Designing a minibinder against Salinisphaera shikimate kinase protein

The target was a protein annotated as a shikimate kinase from Salinisphaera, possibly just one domain of it. Its site lay mostly on beta strands, where hydrophobic side chains sat alongside charged ones.

Target sequence: MDNATPQDLHRAFAQRIKSFRTARGMTLVDLSALTGIGKSTLSNLERGQGNPTIETIWQLAQVLDVGYGELVGHAAPQASVAAGVSVVFIDREDAERKIETFRMRFEAGGSRQANAHAAGVSEHVLVLRGTLTVATPADRARLHAGDAWTFAADQPHRYEAGNAEAAALVSVVYPGVRPT

Starting minibinder, 68 residues: MEKPKTPEEVEEAIDEIIEEYEKERGSGESSKLRVVRKIMRLLARYAPGNPTFMRLLRRFIVKYLKDF

Predicted starting complex, target first:
């Protein structure tokens, strides 16, 4: 199976974007307006072209009301999300809640400002090494290795490493299954 | 009802994770991913407010996941 290519992964991603968009009755113009992503960029992504950033993928997931992992699958590579900060998608679990887990790594002094996730989304942070400060407009915490913190991630939030490198597991926890 | 765990059951679950990890240490990254999944499942169930879980988890992290 060593013959699978990045193009195969891009096609699957493109198909998922288009499928989720059309299922919601959105045009490319609608999706562009809601995400702030250029229409031509979205058109290229739906044709399996382009190289979206992790922020672009999060914006799409938020507007399409799906999880990050639902768009990318398990094949997503490590991505730089800011100077000195990288993120890897680890896994997605669909039990009583959708939970997506990431590994974040920070160089000394690295920081990431993140946009609010969808309403009701929370994040669980578990620090593996170093020190991280995590802040929202409502609250903040300074976390050391072995510390964990849960915060409402449906508001802007920031991660900041201290004077040494740091790493954390971060789970994005979506609200429970909708009643029918 | 299988949702709540007593402190003893939490300790047993963590011990099982440690034991499984030790048994499969030669598997490398794949072994760590399985352990990470189990840890995050337990964290989601107990949240950081369970002192027994957090104490044991901290010890495990320092020993086994510091480089992850």
């Amino acid at each position: 199976m060593d013959n699978a290519t990045p193009q195969d992964l891009h096609r699957a991603f493109a198909q998922r974007i288009k499928s989720f968009r059309t299922a919601r009755g959105m045009t490319l113009v609608d999706l562009s307006a809601l995400t702030g992503i250029g229409k031509s960029t979205l058109s290229n992504l739906e044709r399996g072209q382009g190289n979206p950033t992790i922020e672009t993928i999060w914006q799409l997931a938020q507007v399409l009301d799906v999880g990050y992992g639902e768009l990318v699958g398990h094949a997503a590579p490590q991505a730089s999300v800011a100077a000195g900060v990288s993120v890897v998608f680890i896994d997605r679990e669909d039990a009583e809640r959708k939970i997506e887990t990431f590994r974040m790594r920070f160089e000394a002094g690295g920081s990431r400002q993140a946009n609010a996730h969808a309403a009701g989304v929370s994040e669980h942070v578990l620090v593996l090494r170093g020190t991280l400060t995590v802040a929202t407009p409502a609250d903040r915490a300074r976390l050391h290795a072995g510390d964990a913190w849960t915060f409402a991630a449906d508001q802007p939030h920031r991660y900041e490493a201290g004077n040494a490198e740091a790493a954390a597991l971060v789970s994005v926890v979506y609200p429970g299954v909708r009643p029918t | 009802m299988e949702k709540p765990k007593t402190p003893e059951e939490v300790e047993e679950a963590i011990d099982e994770i440690i034991e499984e990890y030790e048994k499969e240490r030669g598997s490398g990254e794949s072994s760590k991913l399985r352990v990470v999944r189990k840890i995050m499942r337990l964290l989601a169930r107990y949240a950081p407010g369970n002192p027994t879980f957090m104490r044991l988890l901290r010890r495990f992290i320092v020993k086994y996941l510091k480089d992850f």

All structures and binding effects here came from computation rather than experiment. Each variant was made from, and compared with, the best design so far, called the parent. Changes always refer to the binder.

1. V36L enlarged a helix 2 valine that rested against target Leu169. Predicted affinity was lower. The variant could not be placed reliably on the target, but the longer side chain may have crowded a snug contact.

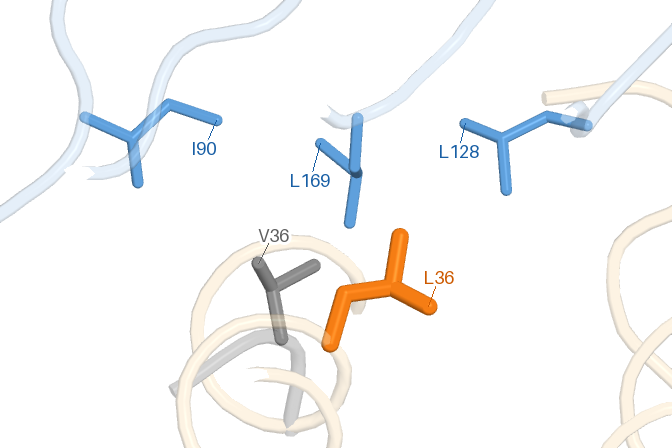
V36L near target Ile90, Leu128 and Leu169, with the old side chain gray, the new one orange and target residues blue. Here and below, any dashes link polar atoms that lie close in one sampled model; the description keeps to bonds found in a majority of the models.

2. M40L+M54S+D67R replaced Met40 in helix 2, against target Leu126 and Leu169; Met54 in helix 3, against target Ala148; and Asp67 in the tail, which grazed target Arg105 and Arg129. The combination underperformed in silico, with no dependable binding mode. Lost methionine packing was one possible cause.

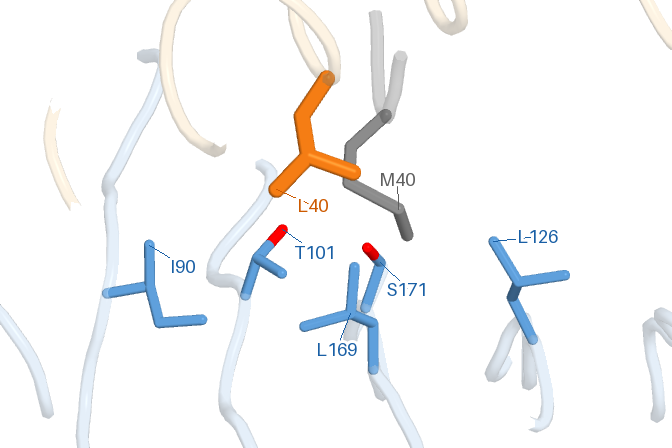
M40L among target Ile90, Thr101, Leu126, Leu169 and Ser171.

3. L33R put a charge in helix 2 where leucine touched target Ile90. Predicted binding was essentially unchanged, and the parent stayed. Arginine kept that contact and hydrogen-bonded to the backbone of target Phe89, so its aliphatic stem probably stood in for leucine.

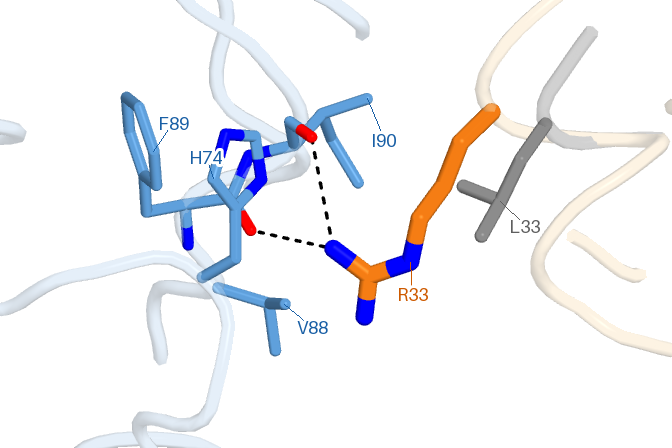
L33R beside target His74, Val88, Phe89 and Ile90.

4. K3R+L33W+R41Y changed an N-terminal lysine with no lasting target contact, the leucine on target Ile90, and a helix 2 arginine salt-bridged to target Glu93. The result was a predicted loss. The complex was uncertain, though tyrosine's missing charge or tryptophan's bulk could have contributed.

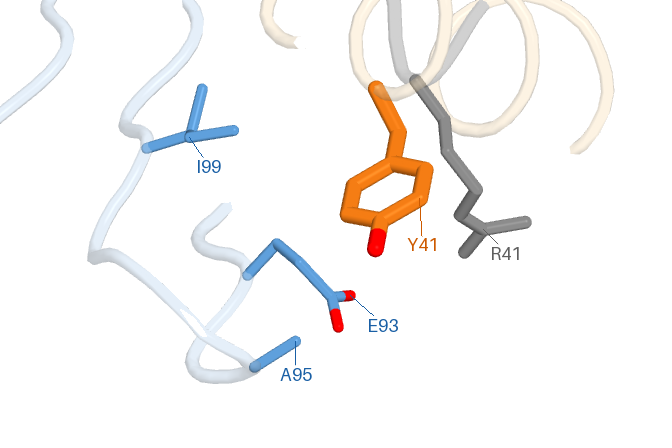
R41Y near target Glu93, Ala95 and Ile99.

5. L33F+R37I+L65P altered the contact with target Ile90, a helix 2 arginine paired with target Asp91, and a tail leucine that brushed target Leu128. Predicted binding was reduced, and no trustworthy arrangement emerged. Isoleucine could not supply the salt bridge, and proline may have distorted the tail, but neither was tested alone.

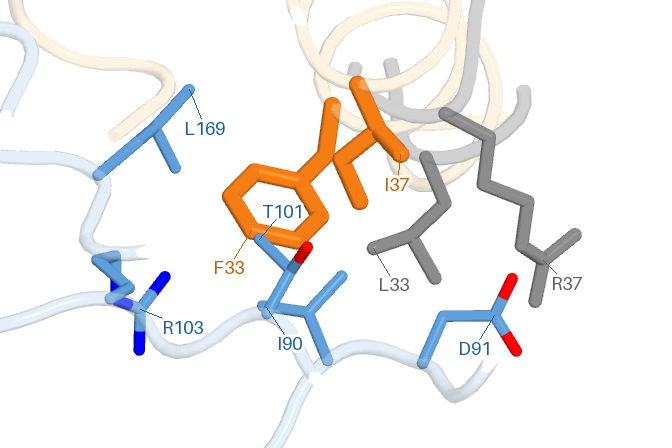
L33F+R37I laid onto the parent's pose, near target Ile90, Asp91 and Leu169.

6. R58I replaced a helix 3 arginine that lay against target Gly146 and formed a salt bridge with target Asp147. This change was expected to reduce affinity. Its contacts could not be established, but a short, uncharged side chain presumably lacked the reach and polarity this spot needed.

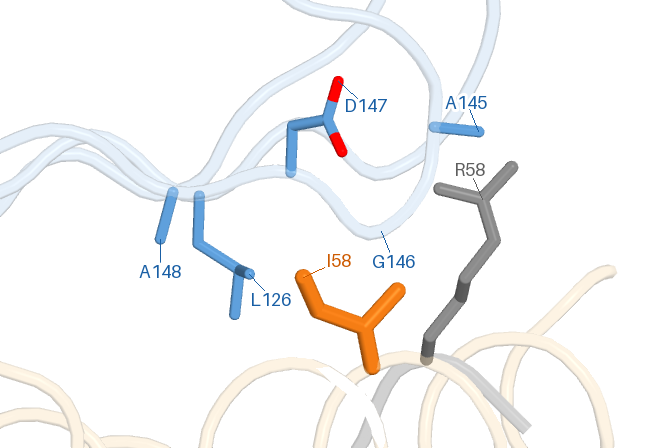
R58I laid onto the parent's pose, near target Gly146, Asp147 and Ala148.

7. A44V enlarged a helix 2 alanine that only skimmed target Ile99. Predicted affinity was higher, and this variant became the parent. Valine packed against target His124 and Val173, while binder Met40 gained contact with target Val170. The added methyl groups probably filled space that alanine had left empty.

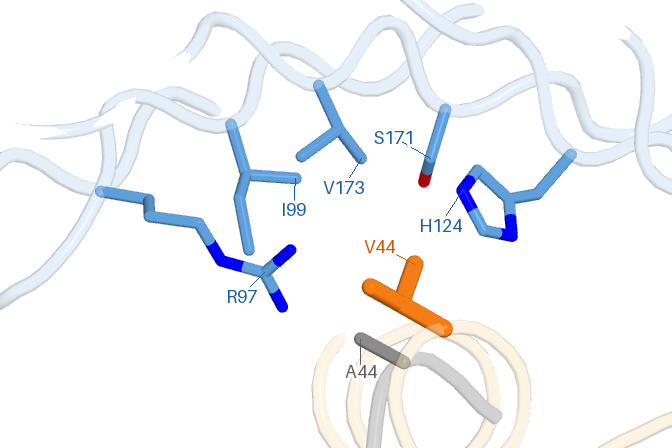
A44V among target Ile99, His124, Ser171 and Val173.

8. V36F put an aromatic ring in place of the valine on target Leu169. Predicted affinity was far lower, and the binder's placement was unresolved. Taken with V36L, this suggested little room for anything larger than valine.

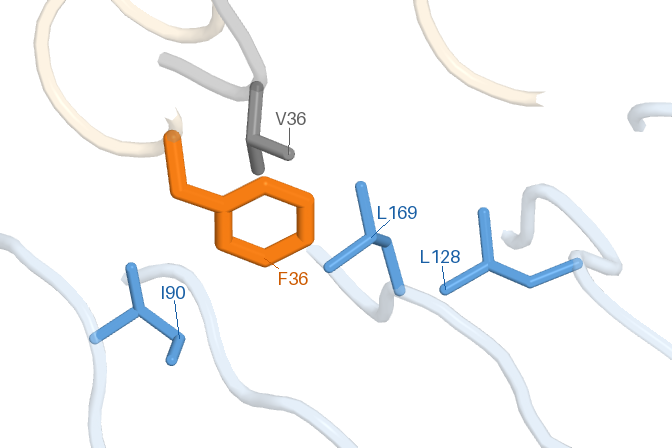
V36F near target Ile90, Leu128 and Leu169.

9. R37K exchanged one positive side chain for another at the salt bridge with target Asp91. It outperformed the parent in silico and was carried forward. Lysine kept the packing and the bridge, and binder Glu29 gained a salt bridge with target Arg103. A small shift in seating may have helped, since the local contacts did not explain the gain.

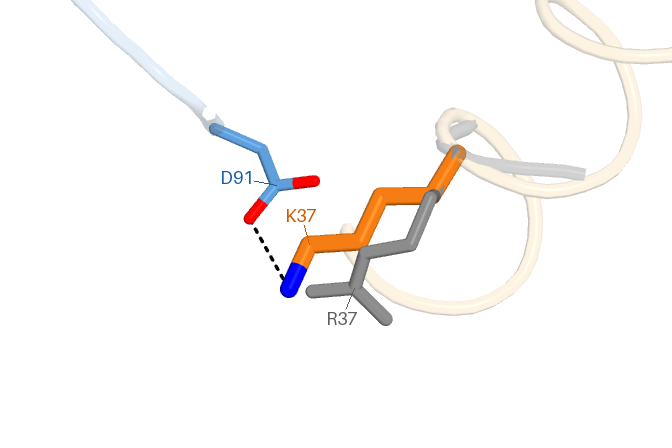
R37K beside target Asp91.

10. L33W+V44N+F68I changed the leucine on target Ile90, the valine on target His124 and Val173, and the C-terminal phenylalanine. That ring lay against target Ile90, Arg103, Leu128 and Leu169, while its backbone hydrogen-bonded to target Arg105 and Arg129. A large predicted loss followed, without a credible complex. Removing the ring or making position 44 polar could each have disrupted packing, and tryptophan remained a suspect too.

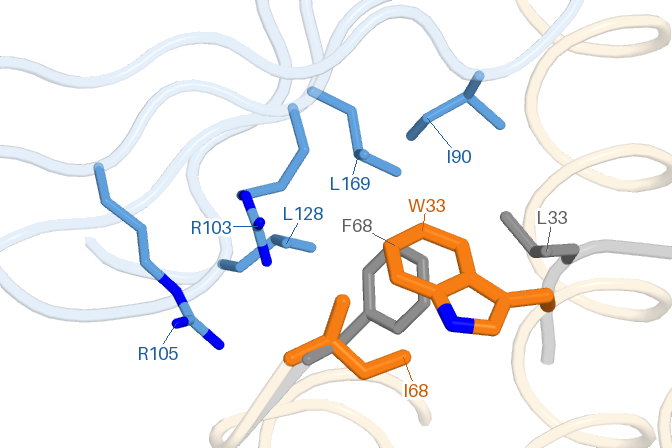
F68I+L33W near target Ile90, Arg103, Arg105, Leu128 and Leu169.

11. M54E introduced an acid into helix 3, where methionine by now made only glancing contact with target Gly146 and Ala148. Predicted binding was sharply reduced. Glutamate found no lasting partner, and binder Leu65 lost its packing against target Leu128. Repulsion from nearby target Asp147 was a plausible reason.

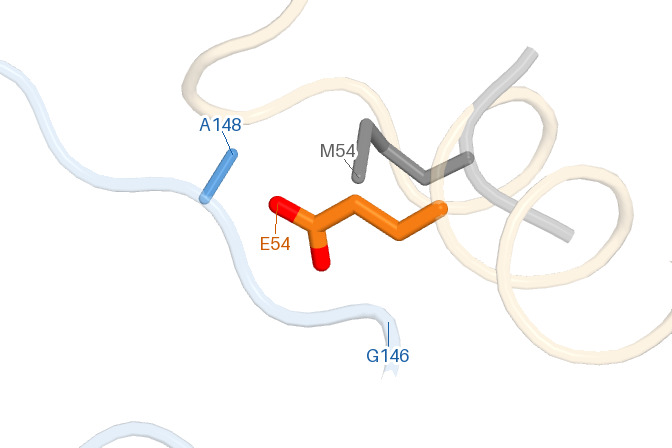
M54E near target Gly146 and Ala148.

12. K37N substituted a shorter, neutral side chain for the lysine paired with target Asp91. The variant underperformed in silico. Asparagine still touched the aspartate and hydrogen-bonded to it, which apparently did not make up for the lost charge.

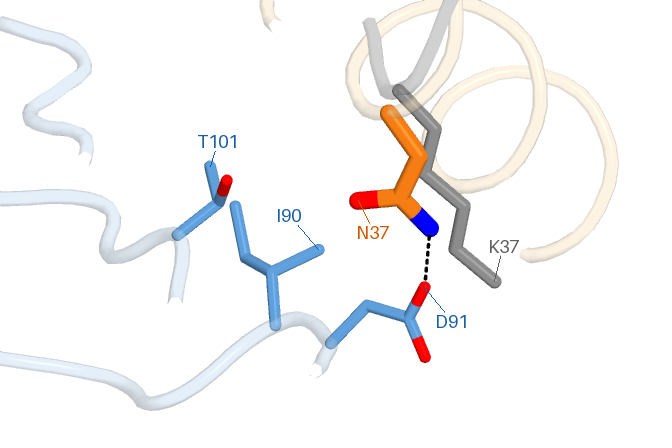
K37N beside target Ile90, Asp91 and Thr101.

13. R45H+L65T+K66V changed a helix 2 arginine salt-bridged to target Glu93, the tail leucine on target Leu128, and a lysine whose backbone hydrogen-bonded to target Arg129. Together they were expected to reduce affinity greatly. No reliable geometry was obtained, leaving weaker charge pairing and a less hydrophobic position 65 as untested explanations.

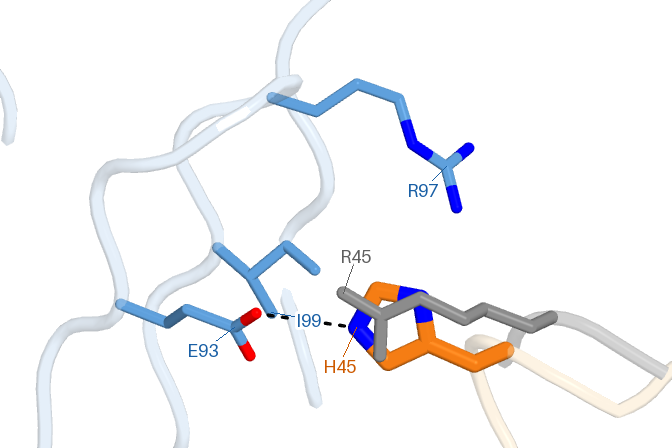
R45H near target Glu93, Arg97 and Ile99.

14. E29Q+K37Y+L65I replaced the loop glutamate paired with target Arg103, the lysine paired with target Asp91, and the leucine on target Leu128. Predicted affinity was much lower, and the binding mode was unclear. Losing the charge at position 37 would fit the K37N result, although the other changes may have added to the cost.

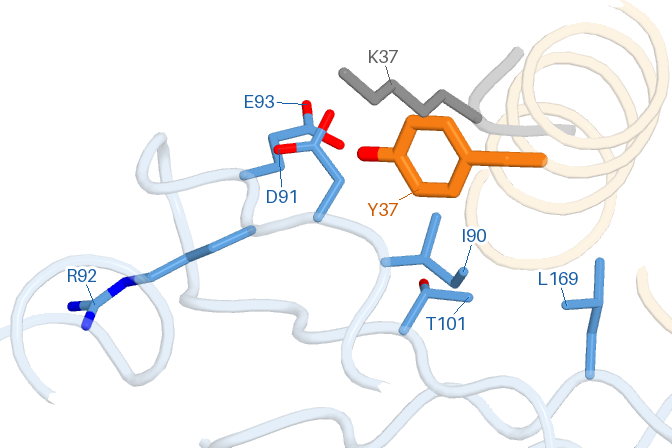
K37Y near target Ile90, Asp91, Arg92 and Glu93.

15. M40Y+V44Q+K66N changed the methionine on target Leu126 and Leu169, the valine on target His124 and Val173, and the lysine whose backbone met target Arg129. This set underperformed by a wide margin in silico and could not be positioned with confidence. Larger, more polar residues at 40 and 44 probably suited the hydrophobic surface poorly.

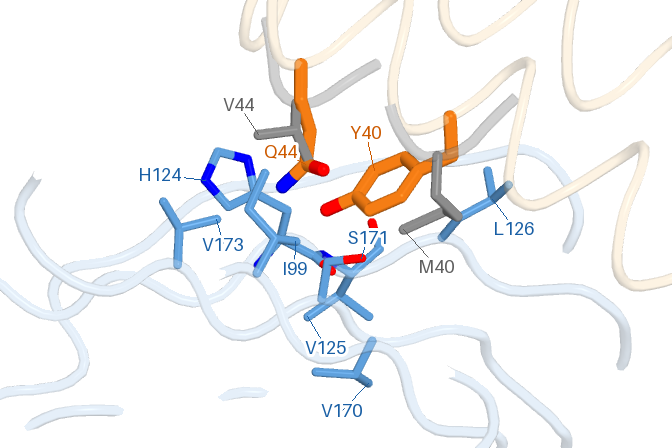
M40Y+V44Q laid onto the parent's pose, near target His124, Leu126 and Val173.

16. E29S+L33I+I39L altered the glutamate bridged to target Arg103, the leucine on target Ile90, and a helix 2 isoleucine with no persistent target contact. Predicted binding was improved, making this the new parent. Ser29 gave up the salt bridge, Ile33 only grazed target Ile90, and Leu39 stayed off the interface. These contacts did not account for the gain, and no single change could be credited.

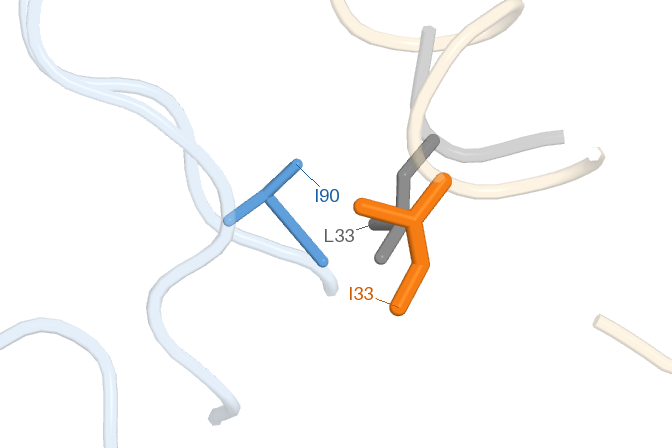
L33I beside target Ile90.

17. D15E+S31A+P51E changed residues in helices 1, 2 and 3, respectively, none in sustained contact with the target. Predicted affinity was about the same, so the parent was kept. The new residues also stayed off the interface, which probably explained the tolerance, although binder Met1 picked up contact with target Glu96.

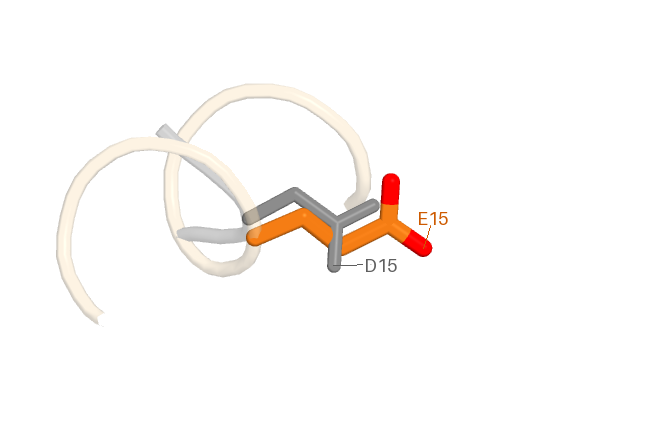
D15E, with no target residue close enough to be drawn.

The best design was variant 16, which carried E29S+L33I+R37K+I39L+A44V. Its predicted binding was greatly improved over the start, and its interface was modelled with confidence.

Final sequence: MEKPKTPEEVEEAIDEIIEEYEKERGSGSSSKIRVVKKLMRLLVRYAPGNPTFMRLLRRFIVKYLKDF

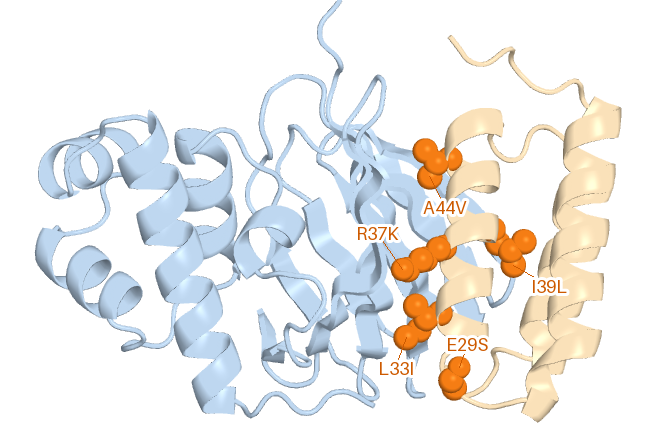
The final complex, with the target pale blue, the binder pale orange and side chains that differ from the start as orange spheres.

Overall, the predictions favored a closely fitted hydrophobic face on the target's strands. In helix 2, that meant valine at 36 against target Leu169, methionine at 40 across target Thr101, Leu126 and Leu169, and valine rather than alanine at 44 against target His124. Binder Leu43, Leu57 and Ile61 also covered target Leu126. In the tail, Leu65 and Phe68 met target Leu128, and the backbone hydrogen-bonded to target Arg105 and Arg129. Of these positions, only 36 and 44 were tested alone.

Around that face, the predictions favored long, positive side chains near the target's acids: lysine at 37 and arginine at 58 and, less certainly, at 41 and 45. The exact pairings shifted. In the final model, binder Arg41 bridged to target Asp91 and binder Arg45 to target Glu93, while binder Lys37 packed against target Ile90 and Asp91, and binder Arg58 hydrogen-bonded to the backbone of target Gly146.

Binder position 33 tolerated some variety, and the salt bridge from 29 appeared dispensable. The predictions argued against extra bulk at 36, a neutral residue at 37, isoleucine at 58 and glutamate at 54. From combined changes only, they also disfavored polar residues at 40 and 44 and loss of the ring at 68.